Researcher: Which surface of this bacterial HxlR family transcriptional regulator does the 64-residue minibinder cover?

The target sequence is MKTHSELGNPVHIAMSLIGGRWKGEILFQLMDHGMLRFAEMQRLIPGISQKMLTRQLRALEHDGLVRRLVYPQVPPKVEYSLTDTGRTLQPVLTALRDWGKDHGAPRVGKILSAENPLSGETPNPE

The starting binder is SEESEEDEEEERENEEIISEGIELVEKGYTVEEILEMLENAKTEKEYETAINALMYYVLQKLLN

Predicted structure:
Amino acid sequence: MKTHSELGNPVHIAMSLIGGRWKGEILFQLMDHGMLRFAEMQRLIPGISQKMLTRQLRALEHDGLVRRLVYPQVPPKVEYSLTDTGRTLQPVLTALRDWGKDHGAPRVGKILSAENPLSGETPNPE
Amino acid sequence: SEESEEDEEEERENEEIISEGIELVEKGYTVEEILEMLENAKTEKEYETAINALMYYVLQKLLN
């Protein structure tokens, strides 16, 4: 059995799964909406390119957090949702959002937001 | 290939945001210092790094 340090810190693992610029927002959007088509998700996350959204969704699918559903029609309809494993992150995502609202908004505006202030704006405290 | 290079650069920056955010907390920056960094951020990378530092801080509290 490997030690905690050899397998990685559990918090570091969580950061690799939900951290970065885009993964947290993608997960928040799926949590809030249940199921989204690619174009819908792209519109909900201003500033993300099609290639970047594809890459992020592929990573989340590989990690077992997101599923891709393809409906056999012409053209094919493709939808994304959280897996059962992905849904287990909802309390963590909610706690992050709540903490950000409690500690970040009064001081620097939104820290963790479904609207993602980084998508089309330079950072600027209000 | 230009789009490919831009996407690779964006992904590298994304990975740096995570690792640098973690490093801030592990170096001993306080939440207050990180919030000040967030307020003073001049680039998207600086802004996201501070956000990820705060995420890491909160996750440590939750998963401790």

Modeller: Mainly through its first and third helices, it covers a largely nonpolar patch around target Val11, Met15, Leu96 and Trp99, the loop carrying Gly20 and Arg21, and a basic stretch around Arg55. All structures and outcomes here are computed predictions, not measurements.

Researcher: The first step is Glu3→Ser + Val58→Ile. Glu3, in the binder's opening loop, forms a salt bridge with target Lys51, and Val58, in helix 3, rests against target Leu96 and Trp99. Does the pair improve recognition?

Modeller: No, predicted recognition worsens, so the starting binder remains the parent sequence, the one each step builds on. Ser3 makes no lasting contact, while Ile58 keeps valine's partners. Either the lost salt bridge or the extra bulk could be responsible.

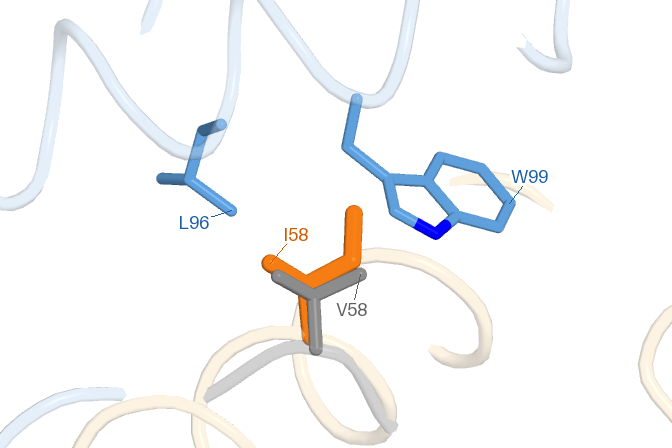
Binder Val58→Ile beside target Leu96 and Trp99, with the old side chain gray, the new one orange and target residues blue. Only one of the repeated predictions is pictured each time, with dashes for its possible hydrogen bonds; a bond that most other predictions lack is treated as absent in the text.

Researcher: Suppose Glu48→Phe is present, replacing a helix 3 glutamate that lies against target Arg21. Does the binder become poorer?

Modeller: No, it is predicted to be better, and this becomes the parent sequence. Phe48 touches both target Arg21 and Trp22, probably because a flat ring fits well against arginine and tryptophan. Salt bridges also rearrange elsewhere, and binder Glu3 leaves target Lys51.

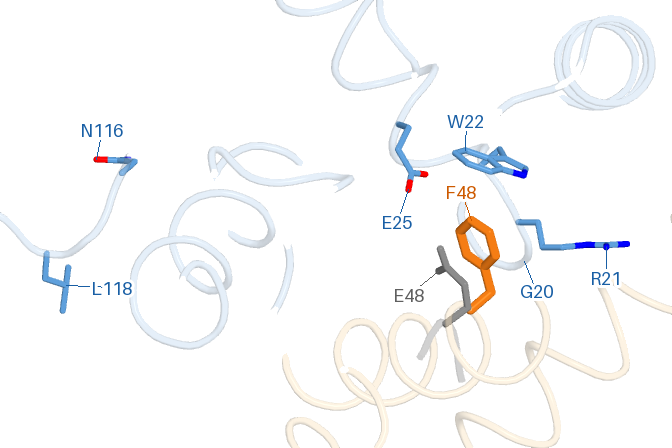
Binder Glu48→Phe near target Gly20, Arg21, Trp22 and Glu25.

Researcher: Binder Leu59, in helix 3, touches target Met15. True or false: with Leu59→Ala, the binder no longer binds as well as the parent sequence.

Modeller: True, it is predicted to bind far less well, so leucine stays. Ala59 only grazes target Val11. The short side chain likely leaves a gap over the nonpolar patch.

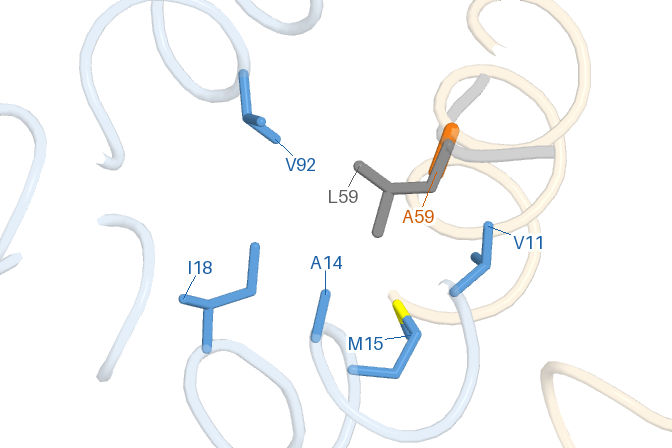
Binder Leu59→Ala near target Val11, Met15, Ile18 and Val92.

Researcher: Phe48→Arg replaces the ring lying against target Arg21 and Trp22. Which bin does it go in: stronger binder, weaker binder or no change?

Modeller: A much weaker binder in the prediction, so Phe48 stays. No reliable bound arrangement emerges, leaving the new contacts unknown. Losing the ring and placing a positive charge beside target Arg21 are plausible causes.

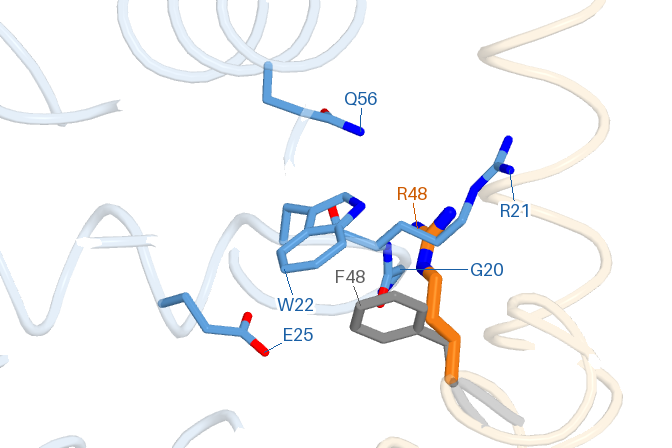
Binder Phe48→Arg, laid onto the earlier design's pose, near target Arg21, Trp22 and Glu25.

Researcher: Thr43, in the binder loop before helix 3, has no regular partner on the target. Does Thr43→Asp improve recognition?

Modeller: No, predicted recognition is essentially unaffected, and the parent sequence stands. Asp43 finds no partner either, which probably explains why the added charge matters little.

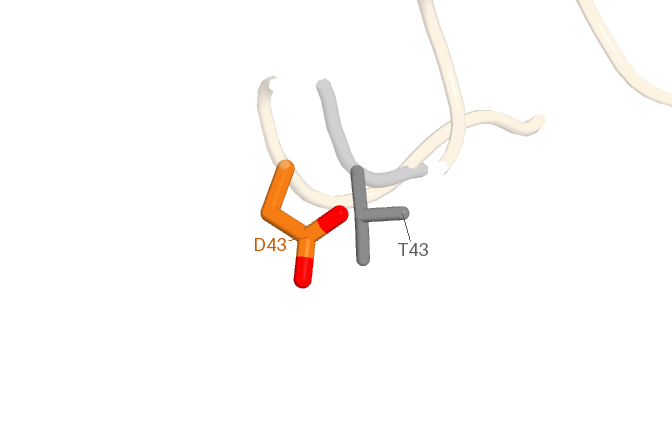
Binder Thr43→Asp, with no target residue close enough to draw.

Researcher: Binder Glu44, in helix 3, forms a salt bridge with target Arg21 and a hydrogen bond with Trp22. Would Glu44→Arg make a poorer binder?

Modeller: Yes, a poorer one as modelled, so Glu44 stays. Arg44 hydrogen-bonds to target Asn124 but also sits against target Arg21. Turning attraction into repulsion likely costs more than the new bond returns.

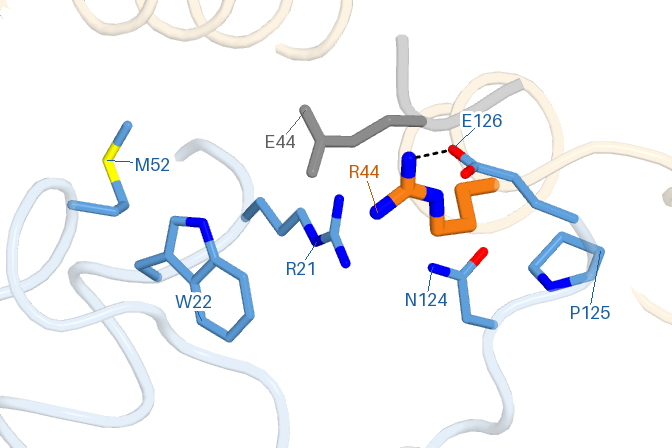
Binder Glu44→Arg near target Arg21, Trp22 and Asn124.

Researcher: Take Phe48→Leu + Asn64→Tyr. Phe48 meets target Arg21 and Trp22, and the binder's terminal Asn64 just brushes target Val11. True or false: this pair binds less well than the parent sequence.

Modeller: True, predicted binding is far weaker, and neither mutation is kept. Leu48 retains target Arg21 but loses Trp22, and Tyr64 makes no persistent contact. The missing ring is a reasonable suspect, though this step cannot separate the mutations.

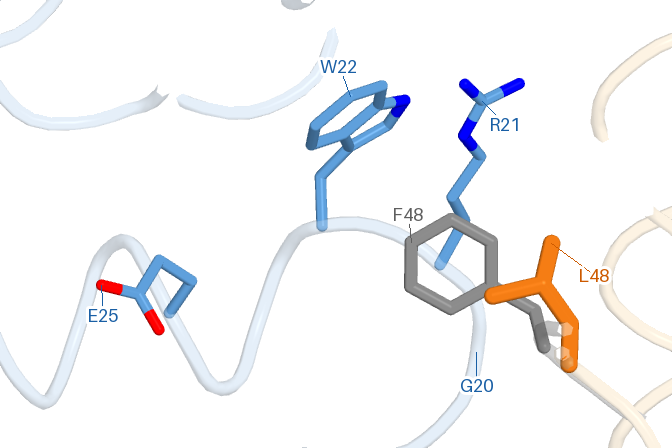
Binder Phe48→Leu near target Gly20, Arg21, Trp22 and Glu25.

Researcher: Tyr47→Lys + Gln60→Glu changes helix 3 residues that lightly touch target Glu25 and Val11, respectively. Stronger, weaker or no change?

Modeller: Weaker, by prediction, and both are dropped. Lys47 forms no lasting pair with target Glu25, while Glu60 settles against target Val11. Losing the tyrosine or putting a charge against nonpolar surface could each hurt.

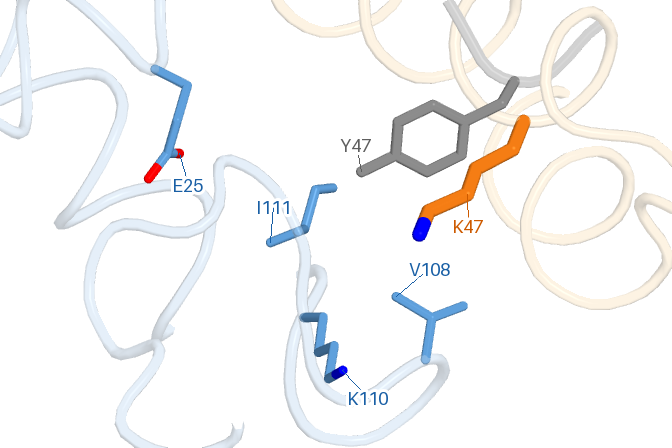
Binder Tyr47→Lys near target Glu25, Val108, Lys110 and Ile111.

Researcher: In binder helix 3, Tyr57 leans on target Trp99 and Leu59 on target Met15. Does Tyr57→Arg + Leu59→Glu improve recognition?

Modeller: No, predicted recognition worsens greatly, and the parent sequence stands. The binder cannot be placed with confidence. Both mutations bring charge to a nonpolar patch, which probably suits it poorly, but their separate shares are unknown.

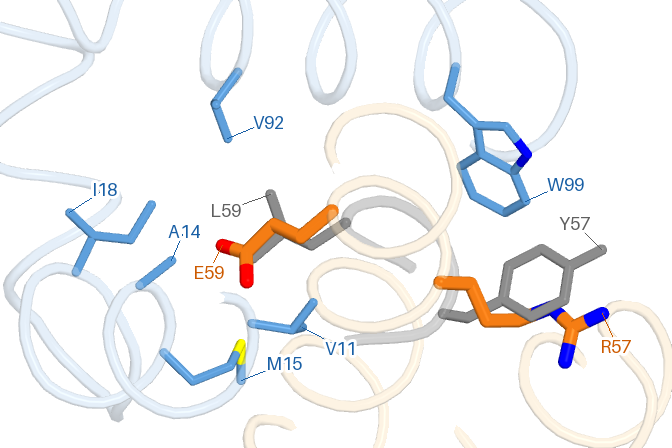
Binder Tyr57→Arg + Leu59→Glu near target Val11, Met15, Val92 and Trp99.

Researcher: Suppose Val58→Phe is present alone, where valine contacts target Leu96 and Trp99. Is the binder poorer?

Modeller: Yes, it is expected to be poorer, so Val58 stays. Phe58 keeps those partners and reaches target Ala95, but binder Leu62 loses its own contact with that alanine. Crowding is a possible reason, consistent with the earlier pair containing Ile58.

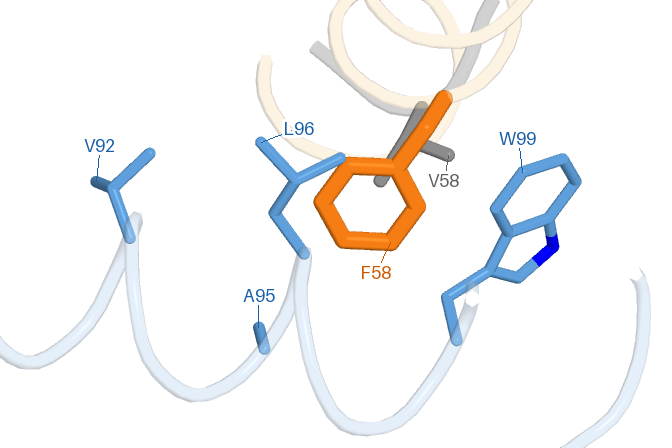
Binder Val58→Phe near target Val92, Ala95, Leu96 and Trp99.

Researcher: Neither binder Glu3 nor Lys61, late in helix 3, holds a contact with the target in the parent sequence. True or false: Glu3→Phe + Lys61→Pro binds less well.

Modeller: False, it is predicted to bind better, and both mutations enter the parent sequence. Phe3 lies against target Ala59 and His62, while Pro61 stays off the target. Binder Leu59 shifts from target Met15 to Leu96. The ring may add an anchor and the proline may reshape the helix end, so neither gets sole credit.

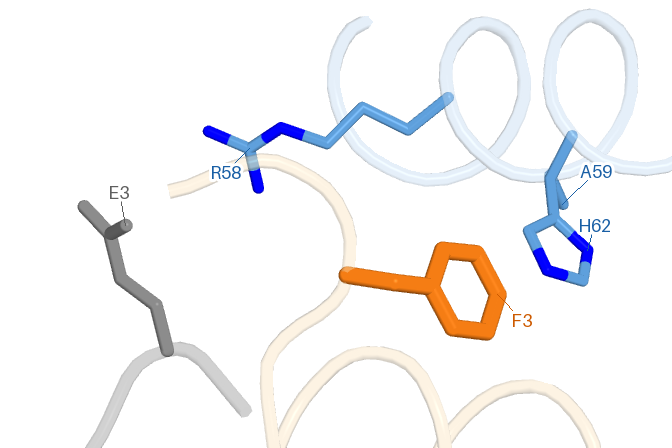
Binder Glu3→Phe, with the old binder laid onto the new pose, near target Arg58, Ala59 and His62.

Researcher: Binder Ile18, in helix 1, covers target Met15, Gly19 and Gly20. How does Ile18→Tyr sort: stronger, weaker or no change?

Modeller: No appreciable change is predicted, and Ile18 stays. Tyr18 keeps target Met15 and Gly19 and swaps Gly20 for Ser16, apparently an even trade.

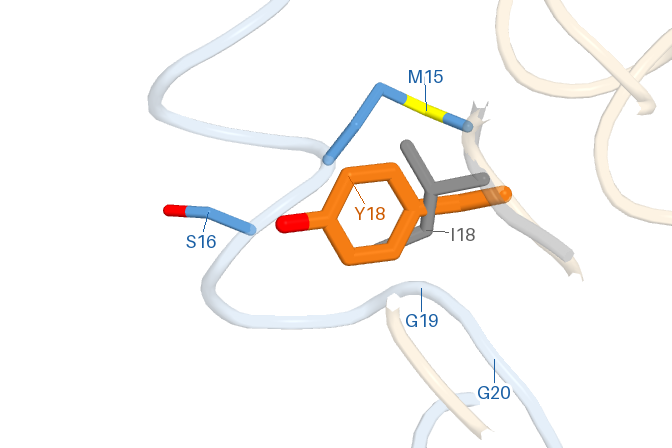
Binder Ile18→Tyr near target Met15, Ser16, Gly19 and Gly20.

Researcher: In this parent sequence, Phe48 still sits against target Arg21 and Trp22. Does Phe48→Arg improve recognition here?

Modeller: No, predicted recognition worsens sharply, and Phe48 stays. Again there is no trustworthy placement, suggesting that Phe3 and Pro61 cannot make up for exchanging this ring for a positive charge.

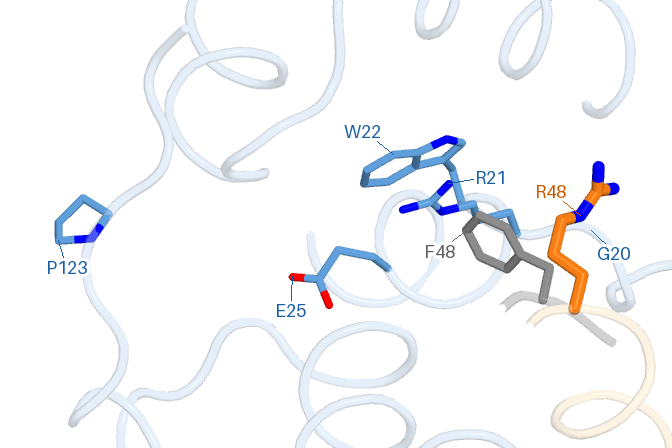
Binder Phe48→Arg near target Arg21, Trp22, Glu25 and Pro123.

Researcher: Binder Glu10, in helix 1, forms a salt bridge with target Arg21, touches Met52 and hydrogen-bonds to Gln56. Would Glu10→Val make a poorer binder?

Modeller: No, a better one in the prediction, and Val10 joins the parent sequence. It gives up those partners and rests against target Arg55, while binder Leu59 regains target Met15. The contacts alone do not clearly explain the gain. Perhaps glutamate's polar bonds fail to repay the cost of shedding its water.

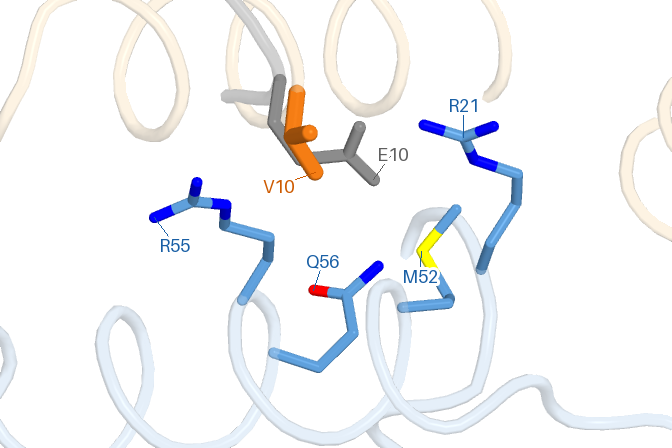
Binder Glu10→Val near target Arg21, Met52, Arg55 and Gln56.

Researcher: Consider Glu11→Asp + Leu62→Phe. Glu11, in helix 1, forms a salt bridge with target Lys23, touches Ala59 and lies near the like-charged Asp63. Binder Leu62, in helix 3, contacts target Ala95. True or false: the pair binds less well.

Modeller: True, modelled binding is far weaker, and neither is kept. Asp11 pairs with target Arg55 instead, and Phe62 spreads over target Pro91, Val92 and Ala95. The shorter acid may fail to reach target Lys23, or the ring may fit awkwardly despite its wider contact.

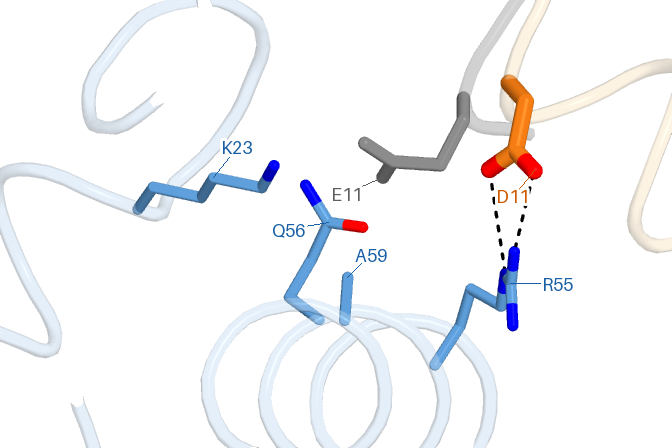
Binder Glu11→Asp near target Lys23, Arg55, Gln56 and Ala59.

Researcher: Phe48→Ile puts a branched side chain where the ring meets target Arg21 and Trp22. Stronger, weaker or no change?

Modeller: Much weaker, as computed, so Phe48 stays. Like leucine, isoleucine touches target Arg21 but misses Trp22. This single mutation suggests that being nonpolar is not enough, and that the ring's reach or shape matters.

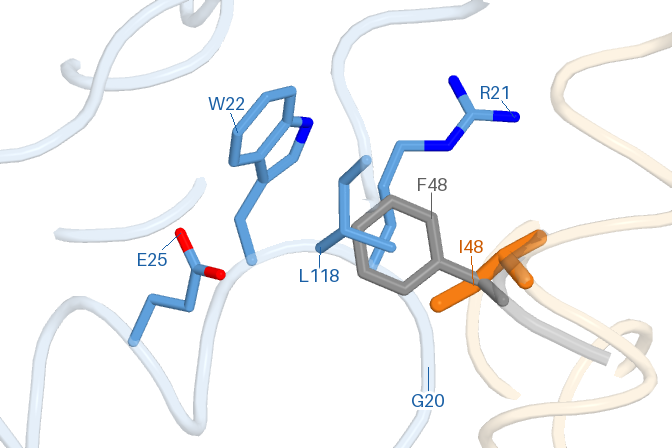
Binder Phe48→Ile near target Gly20, Arg21, Trp22 and Glu25.

Researcher: Which design comes out best overall?

Modeller: The one carrying Glu3→Phe + Glu10→Val + Glu48→Phe + Lys61→Pro. It is predicted to bind far better than the starting binder, with a confidently modelled interface.

Its sequence is SEFSEEDEEVERENEEIISEGIELVEKGYTVEEILEMLENAKTEKEYFTAINALMYYVLQPLLN

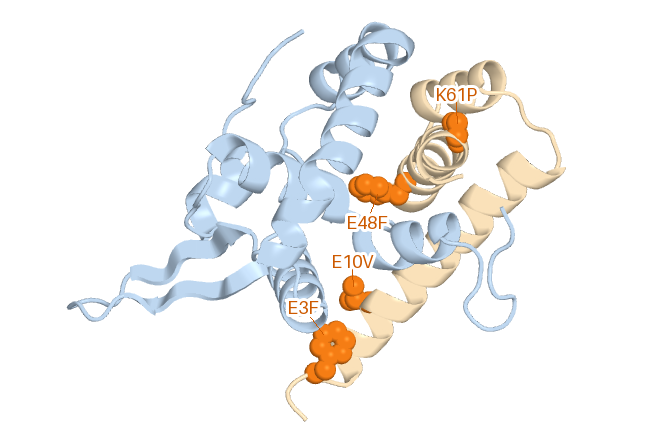
The whole final complex, with the target pale blue, the binder pale orange and side chains that differ from the start as orange spheres.

Researcher: What does this target want from a binder?

Modeller: At the target's Arg21 and Trp22 loop, the predictions favor phenylalanine at binder position 48 and glutamate at 44. Over the nonpolar patch, they favor leucine at binder position 59 and a compact valine at 58. Binder Asn52, Met55 and Tyr56 also line the interface, though no step tests them.

Along the target helix bearing Arg55, they favor valine over glutamate at binder position 10. Binder Phe3 and Pro61 are supported only together, as is keeping Glu11 and Leu62. Binder position 18 tolerates tyrosine and 43 tolerates aspartate.

The predictions argue against arginine at binder positions 44 and 48, an aliphatic replacement for Phe48, shrinking Leu59 or enlarging Val58. Less certainly, since the evidence comes from paired mutations, they also favor keeping charged side chains off the nonpolar patch.